# Fitting a minibinder to a Nudix hydrolase surface

The surface this binder covers combines an exposed strand near the target's N-terminus, neighbouring loops and helices bearing hydrophobic groups and lysines, and a partly acidic C-terminal helix. The target is a Nudix hydrolase domain-containing protein from Bacillota. The 63-residue binder meets it with a leading loop and two helices.

Target sequence: MKFWLLNHEATIEDLNKFKFSNKKIGVIAHIENNNGEILLQQRGIKSRDENGLYEYIGGKVDPEDSSFKDAIIREIKEEAGSDLKLEVSDSKGIYHCCKNNVNWIFVIYIVKYIEGEIKIMEPDKCQGYKFCKIDDALNSELVTESCKFLIESIRDNILCM

Starting binder: MKLRPGEPMNEEEIKSSLRFFQQQAAIVKEKIKKSSDPKIIKRLEKIYKNALEEIEELKKKLQ

Computed backbone of the complex, before any changes:
């Protein structure tokens, strides 16, 4: 698991600088409300692995997405509700992992939840949402280890604003 | 948006990637200088080492 810091909004040109074969691009969001709680998504019943575990909202970047920022906005609204009002940062980092011989490159965003109803838009993939305190998320057996690593990195200003 | 295959890279692409990871290393080095927490410094040093490894591999491709 490798982690890279950015001081600018990521572009496709930046990701083309990685020499990996079989690359796929994802986006993930660390979403906070005004109380400093983070929004986590519980994996759905049809998940083969980590069913019932909590993780960041995210997804695959589509060829039609105009930017990674547009992709994360689209993913959040598709999964958690089309009426959400969000304030999205520039991308903060890149997280690389290899899974099933695929090199996943995730562009990481910090997002402020402003208002709107959180809805389960994809019930086959998602059992629910909750806003949690950071310490509760880090101490939970129900939060994935990769998610905890990123939460710690943001809390410790390693992946900063 | 189109991803380019990761290999082979031409010389211009290698130099562009080298500059990218050199910038990443510089960002992390500045964060290490500003940190006083040994646990955070250790995590930042790991990230710094990852950037140096990419730089080393890219320099070999220029030979």

All structures and binding outcomes here come from computational prediction, and none has been measured in an experiment. Each mutant is made by editing the best binder so far, called the incumbent, and is compared with it.

## Helix 2 and the target's two ends

Problem: Binder I40 rests against target D156 and I158. What does I40→Q do?

Solution: The mutant ranks lower and has no reliable pose. Polar glutamine probably suits the hydrophobic target I158 less well.

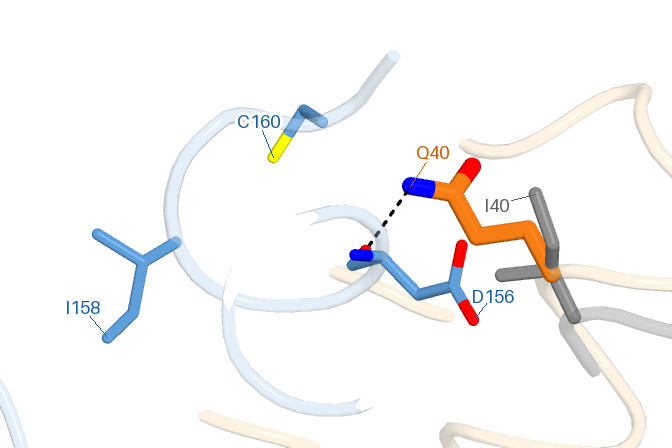
I40→Q near target D156, I158 and C160, with the old side chain gray, the new one orange and target residues blue. Here and below, any dashes link polar atoms that lie close in one sampled model; some don't hold up in repeat predictions, and the text doesn't count them.

Problem: Farther along helix 2, E53 forms a salt bridge with target K2. How does E53→A fare?

Solution: Predicted binding is about the same, and the incumbent stays. Alanine makes no lasting contact, and the bridge from binder E57 to target K19 also goes, suggesting that these charge pairs contribute little.

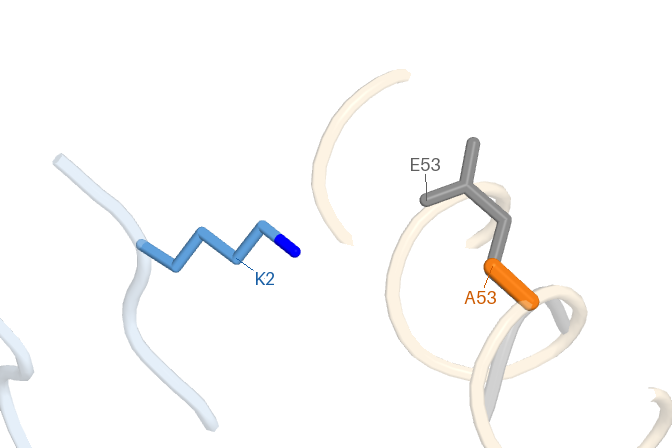
E53→A beside target K2.

Problem: F20 in helix 1 touches target D14, K17 and F18. R43 in helix 2 hydrogen-bonds to target S153, pairs with D156 and touches I158. What follows from F20→D with R43→I?

Solution: This mutant is predicted to bind far more weakly, with no dependable placement. Losing aromatic packing, a salt bridge or both could be responsible.

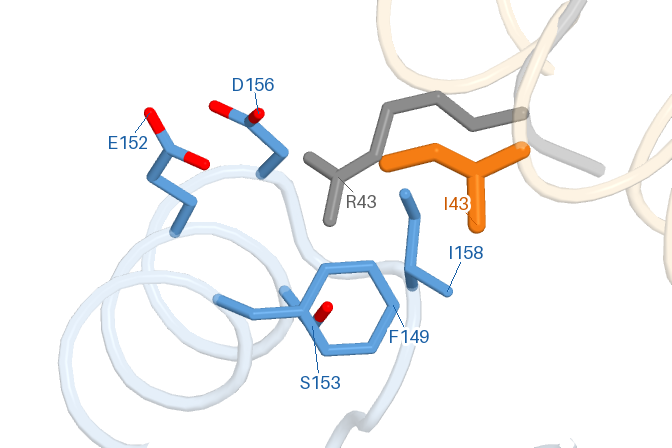
R43→I, overlaid on the incumbent's pose, near target S153, D156 and I158.

Problem: Binder L44 also leans on target I158. What happens with L44→P?

Solution: It ranks lower, and its pose is uncertain. Proline lacks a backbone amide hydrogen and probably distorts helix 2.

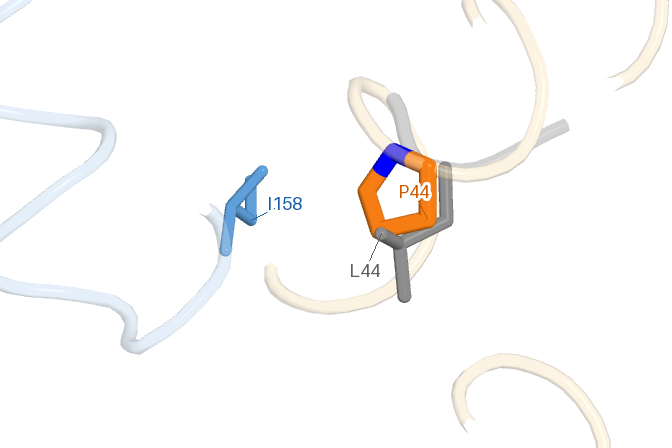
L44→P, overlaid on the incumbent's pose, beside target I158.

Problem: One turn onward, binder I47 touches target F3. How does I47→M compare?

Solution: The mutant is predicted to bind more tightly and becomes the incumbent. Methionine reaches target L5 and I158 as well as F3, and binder R43 picks up target F149, though some contacts elsewhere lapse. A longer, flexible chain seems to span this gap better.

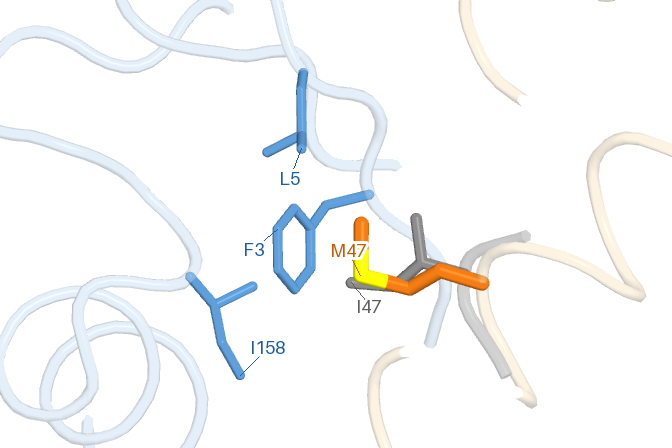
I47→M among target F3, L5 and I158.

Problem: Binder R43 now meets target F149, S153, D156 and I158, while N50, on the same helix, lies against target K2 and W4. What comes of R43→E with N50→S?

Solution: The pair ranks lower. Glutamate keeps only target I158, serine has no stable partner, and the binder shifts, pulling its F21 off target W4 and F18. Repulsion from target D156 may contribute, as may serine's shorter reach.

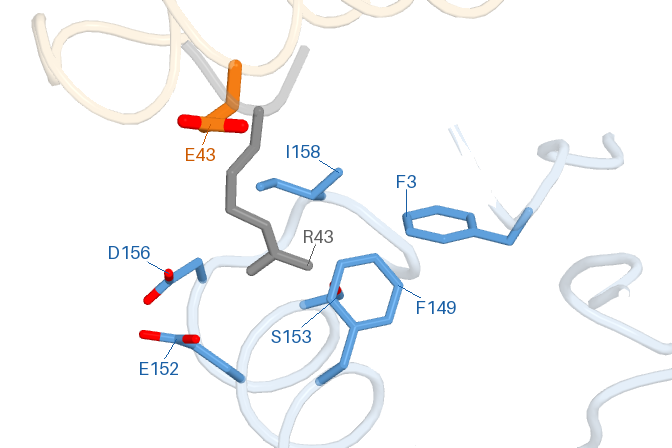
R43→E near target F149, S153, D156 and I158.

## Around the target's N-terminal strand

Problem: Q24 in helix 1 lies against target W4 and L5 and hydrogen-bonds to the latter's backbone. What does Q24→W change?

Solution: Predicted binding is far weaker, and no trustworthy pose emerges. Tryptophan is probably too bulky here and cannot reproduce glutamine's bonding geometry.

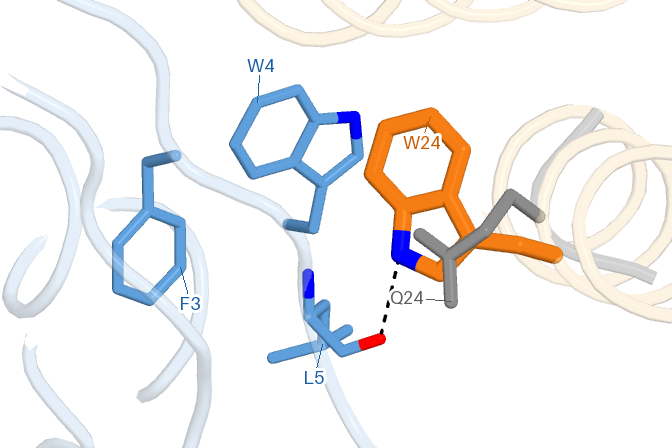
Q24→W beside target F3, W4 and L5.

Problem: Binder F21, a turn earlier, nestles against target W4 and F18. Where does F21→R rank?

Solution: Far lower, without a reliable placement. The likely cost is putting a charge where a ring sits against other aromatic rings.

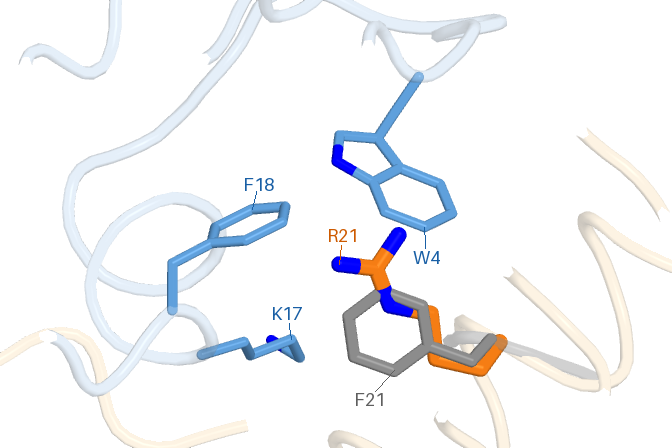
F21→R, overlaid on the incumbent's pose, near target W4, K17 and F18.

Problem: In helix 2, M47 contacts target F3, L5 and I158, and binder A51 grazes target W4. How do M47→I and A51→M fare together?

Solution: The mutant is predicted to bind far more weakly, and its pose is unresolved. It undoes the earlier gain at position 47, and methionine at 51 may also crowd target W4.

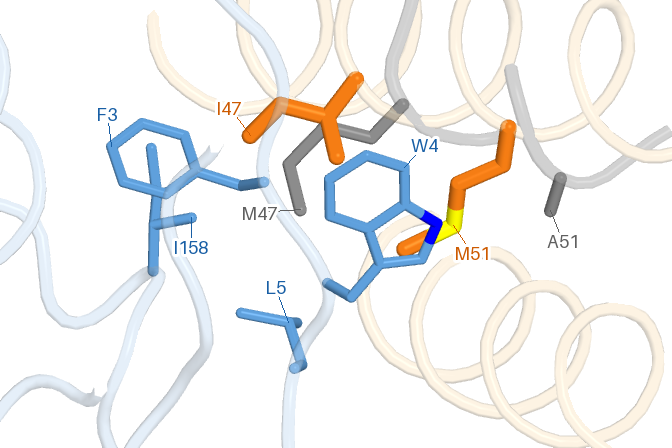
M47→I and A51→M near target F3, W4, L5 and I158.

## The target's C-terminal helix

Problem: Binder R43 combines packing against target F149 and I158 with polar bonds to S153 and D156. What does R43→Y do alone?

Solution: It ranks lower. Tyrosine keeps the packing but loses both polar bonds, and binder L44 and M47 let go of target I158. Packing alone apparently cannot replace arginine's chemistry.

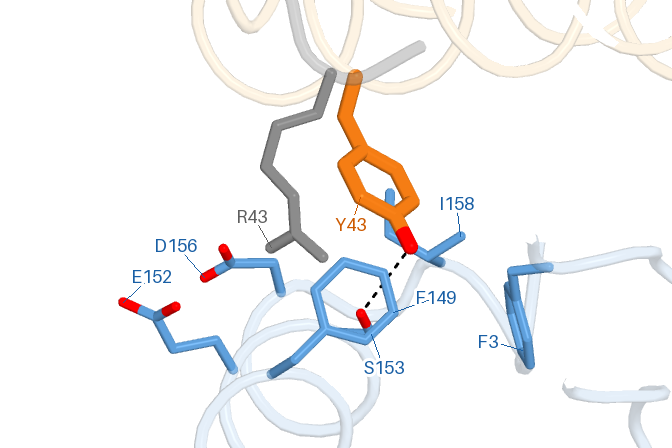
R43→Y near target F149, S153, D156 and I158.

Problem: With binder R43 bridging to target D156 and binder A51 skimming target W4, what results from R43→K plus A51→L?

Solution: Binding is predicted to be far weaker. Lysine pairs with target E152 and D156 but loses S153 and F149, while leucine touches target M1. Binder N50 and E54 both leave target W4, hinting that bulk at 51 pries the helix away, though neither edit is isolated.

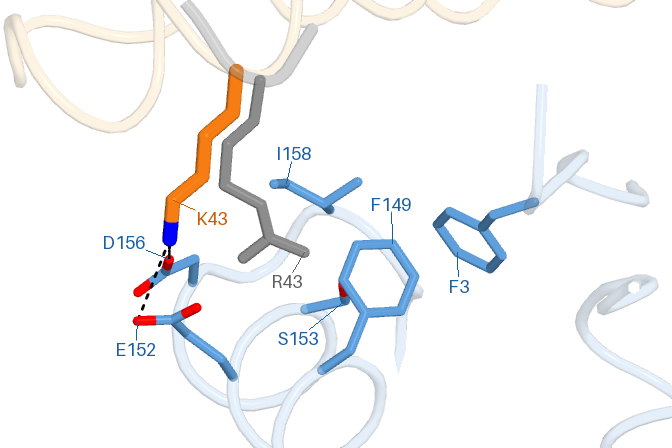
R43→K near target E152, S153 and D156.

## Both flanks of target W4

Problem: R4 in the binder's loop brushes target N16, and binder F20 sits against target L6, K17 and F18. What is the effect of R4→Q with F20→N?

Solution: The mutant ranks far lower and cannot be placed with confidence. Loss of the ring is the more plausible cause, but the loop edit may share the blame.

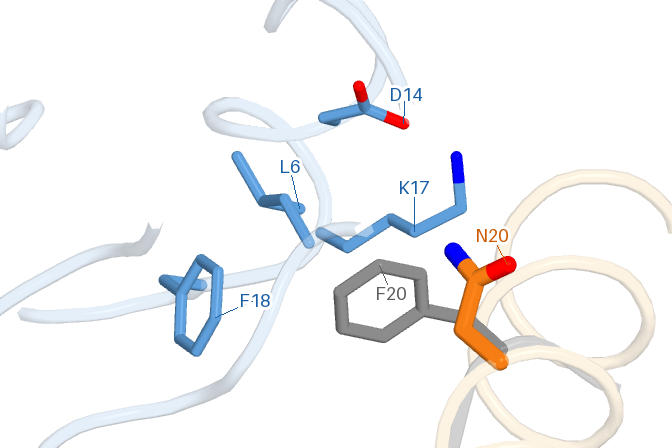
F20→N, overlaid on the incumbent's pose, near target L6, K17 and F18.

Problem: S17 in helix 1 touches target K17, while binder M47 spans target F3, L5 and I158. What about S17→D with M47→F?

Solution: This pair is predicted to bind more weakly. Aspartate finds no steady partner despite the nearby lysine, and phenylalanine keeps target F3 and I158 but misses L5. A rigid ring may adapt less well, although either edit could be at fault.

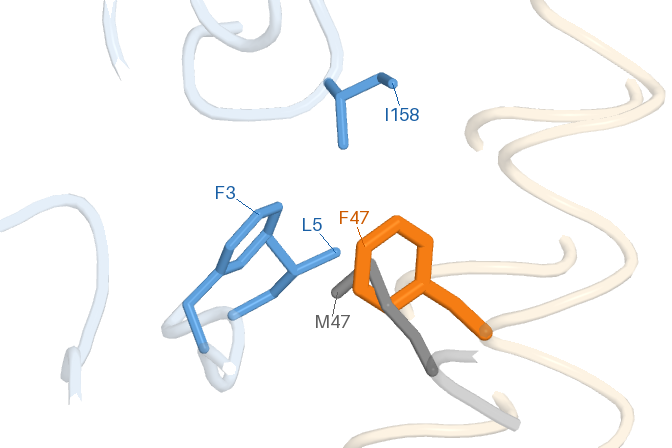
M47→F among target F3, L5 and I158.

Problem: Binder F20 covers target L6, K17 and F18, and E54 in helix 2 rests on target W4. How do F20→L and E54→Q compare with the incumbent?

Solution: Together they rank far lower, leaving the pose uncertain. Leucine may not replace a flat ring, or the negative charge at 54 may matter near the target's lysines.

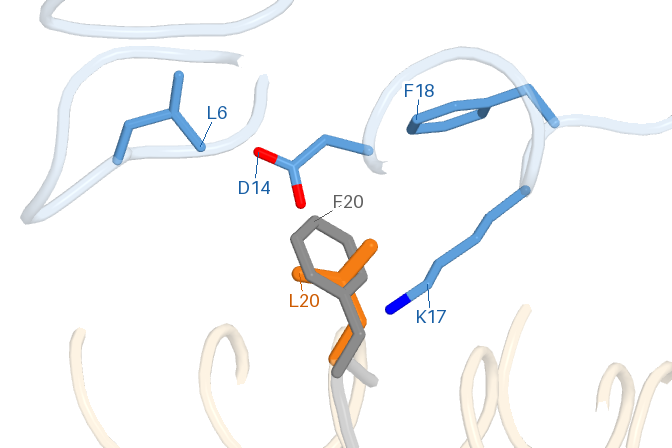
F20→L near target L6, K17 and F18.

Problem: Binder N50 touches target K2 and W4, while L58, late in helix 2, has no persistent target contact. What do N50→D and L58→N bring?

Solution: The mutant ranks higher, and both edits carry forward. Aspartate touches the same residues and position 58 stays off the target, so the contacts do not explain the gain. Attraction toward target K2 is one possibility.

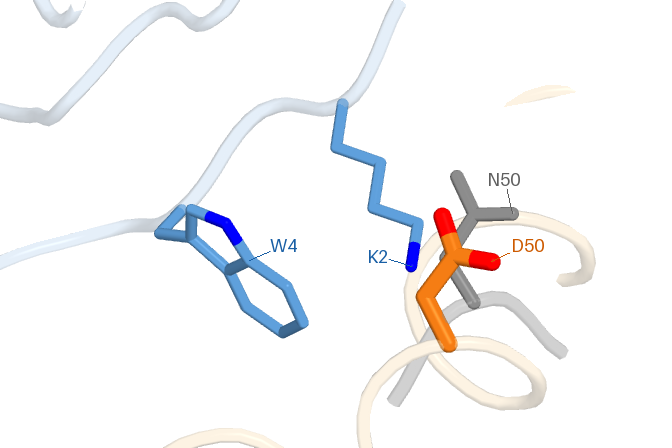
N50→D beside target K2 and W4.

## From the binder's leading loop across its helices

Problem: Binder M1 touches target S67 and F68 and makes backbone hydrogen bonds with P63 and D65. Binder M47 lies against target F3, L5 and I158. What happens with M1→L and M47→R?

Solution: Predicted binding tightens, making this the incumbent. Leucine keeps the old contacts and adds target I12, V61 and S66. Arginine lies along target F3 and hydrogen-bonds to its backbone and to N157. Binder R43 exchanges target F149 and S153 for a salt bridge with E152. Fuller packing, new polar bonds or both may account for the gain.

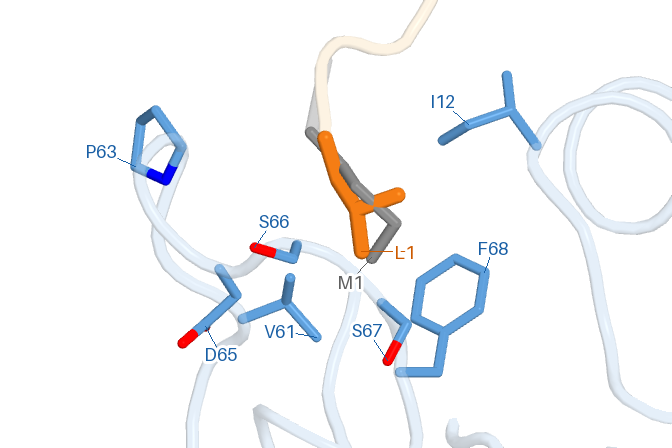
M1→L among target I12, V61, S66, S67 and F68.

Problem: Binder F20 now touches target W4, L6 and K17, and binder Q24 still bonds to the backbone of target L5. How does F20→N with Q24→L fare?

Solution: It is predicted to bind far more weakly, with no credible pose. Removing both the ring and the hydrogen bond probably loosens helix 1's grip.

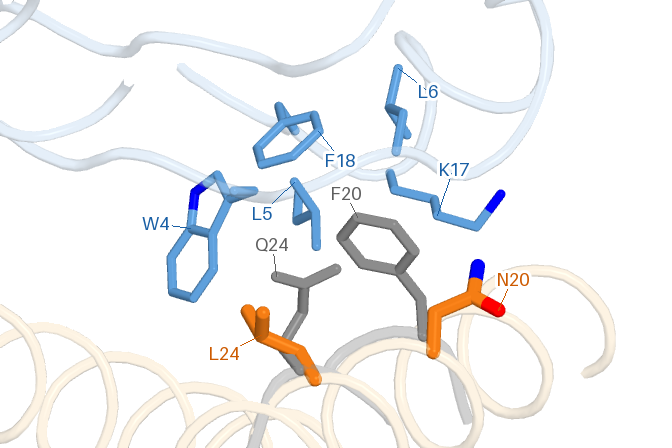
F20→N and Q24→L, overlaid on the incumbent's pose, near target W4, L5, L6 and K17.

Problem: Binder R43 pairs with target E152 and D156, close to the like-charged R155, while binder E53 just reaches target K2. What do R43→F and E53→Y produce?

Solution: The mutant ranks far lower. Phenylalanine lies against target F149, E152, S153 and D156 without salt bridges, tyrosine only grazes target K2, and binder R47 loses target F3. Lost polar bonds seem the likeliest cause, though the edits are not separated.

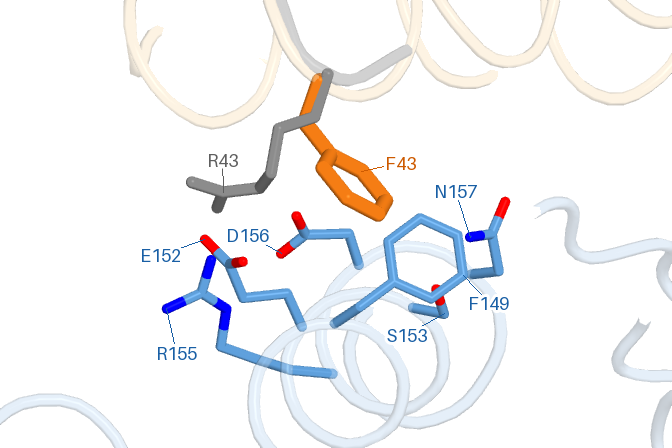
R43→F near target F149, E152, R155 and D156.

## The whole interface

The best design carries M1→L, I47→R (by way of methionine), N50→D and L58→N. It ranks far higher than the start, and its interface is predicted with confidence.

Final binder: LKLRPGEPMNEEEIKSSLRFFQQQAAIVKEKIKKSSDPKIIKRLEKRYKDALEEIEENKKKLQ

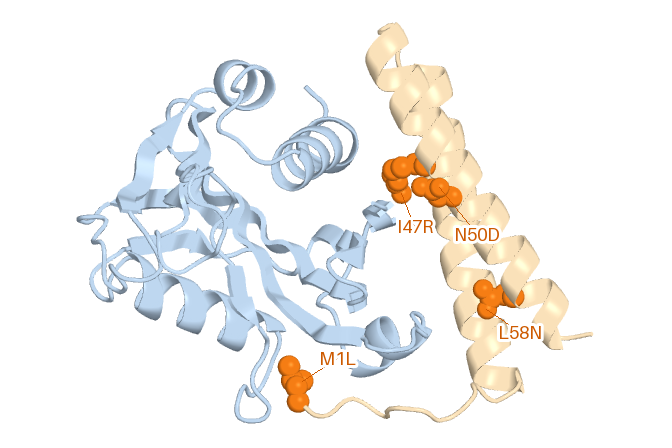
The final complex, with the target pale blue, the binder pale orange and side chains that differ from the start as orange spheres.

The predictions favor a binder built around target W4. On helix 1, that means aromatic F20 and F21, with Q24 hydrogen-bonding to the backbone of target L5. Single edits support the binder's F21 and Q24, whereas the case for F20 rests on paired edits.

On helix 2, they favor hydrophobic I40, arginine at 43 facing target E152 and D156, and a long, flexible side chain at 47 reaching target F3. Position 51 appears best kept small. Aspartate at 50 and leucine at loop position 1 belong to higher-ranked mutants, although each arrives with another edit. Binder E53 seems dispensable.

The predictions argue against removing helix 1's rings, replacing its Q24 with a hydrophobic group, giving up the positive charge at 43, or putting proline inside helix 2.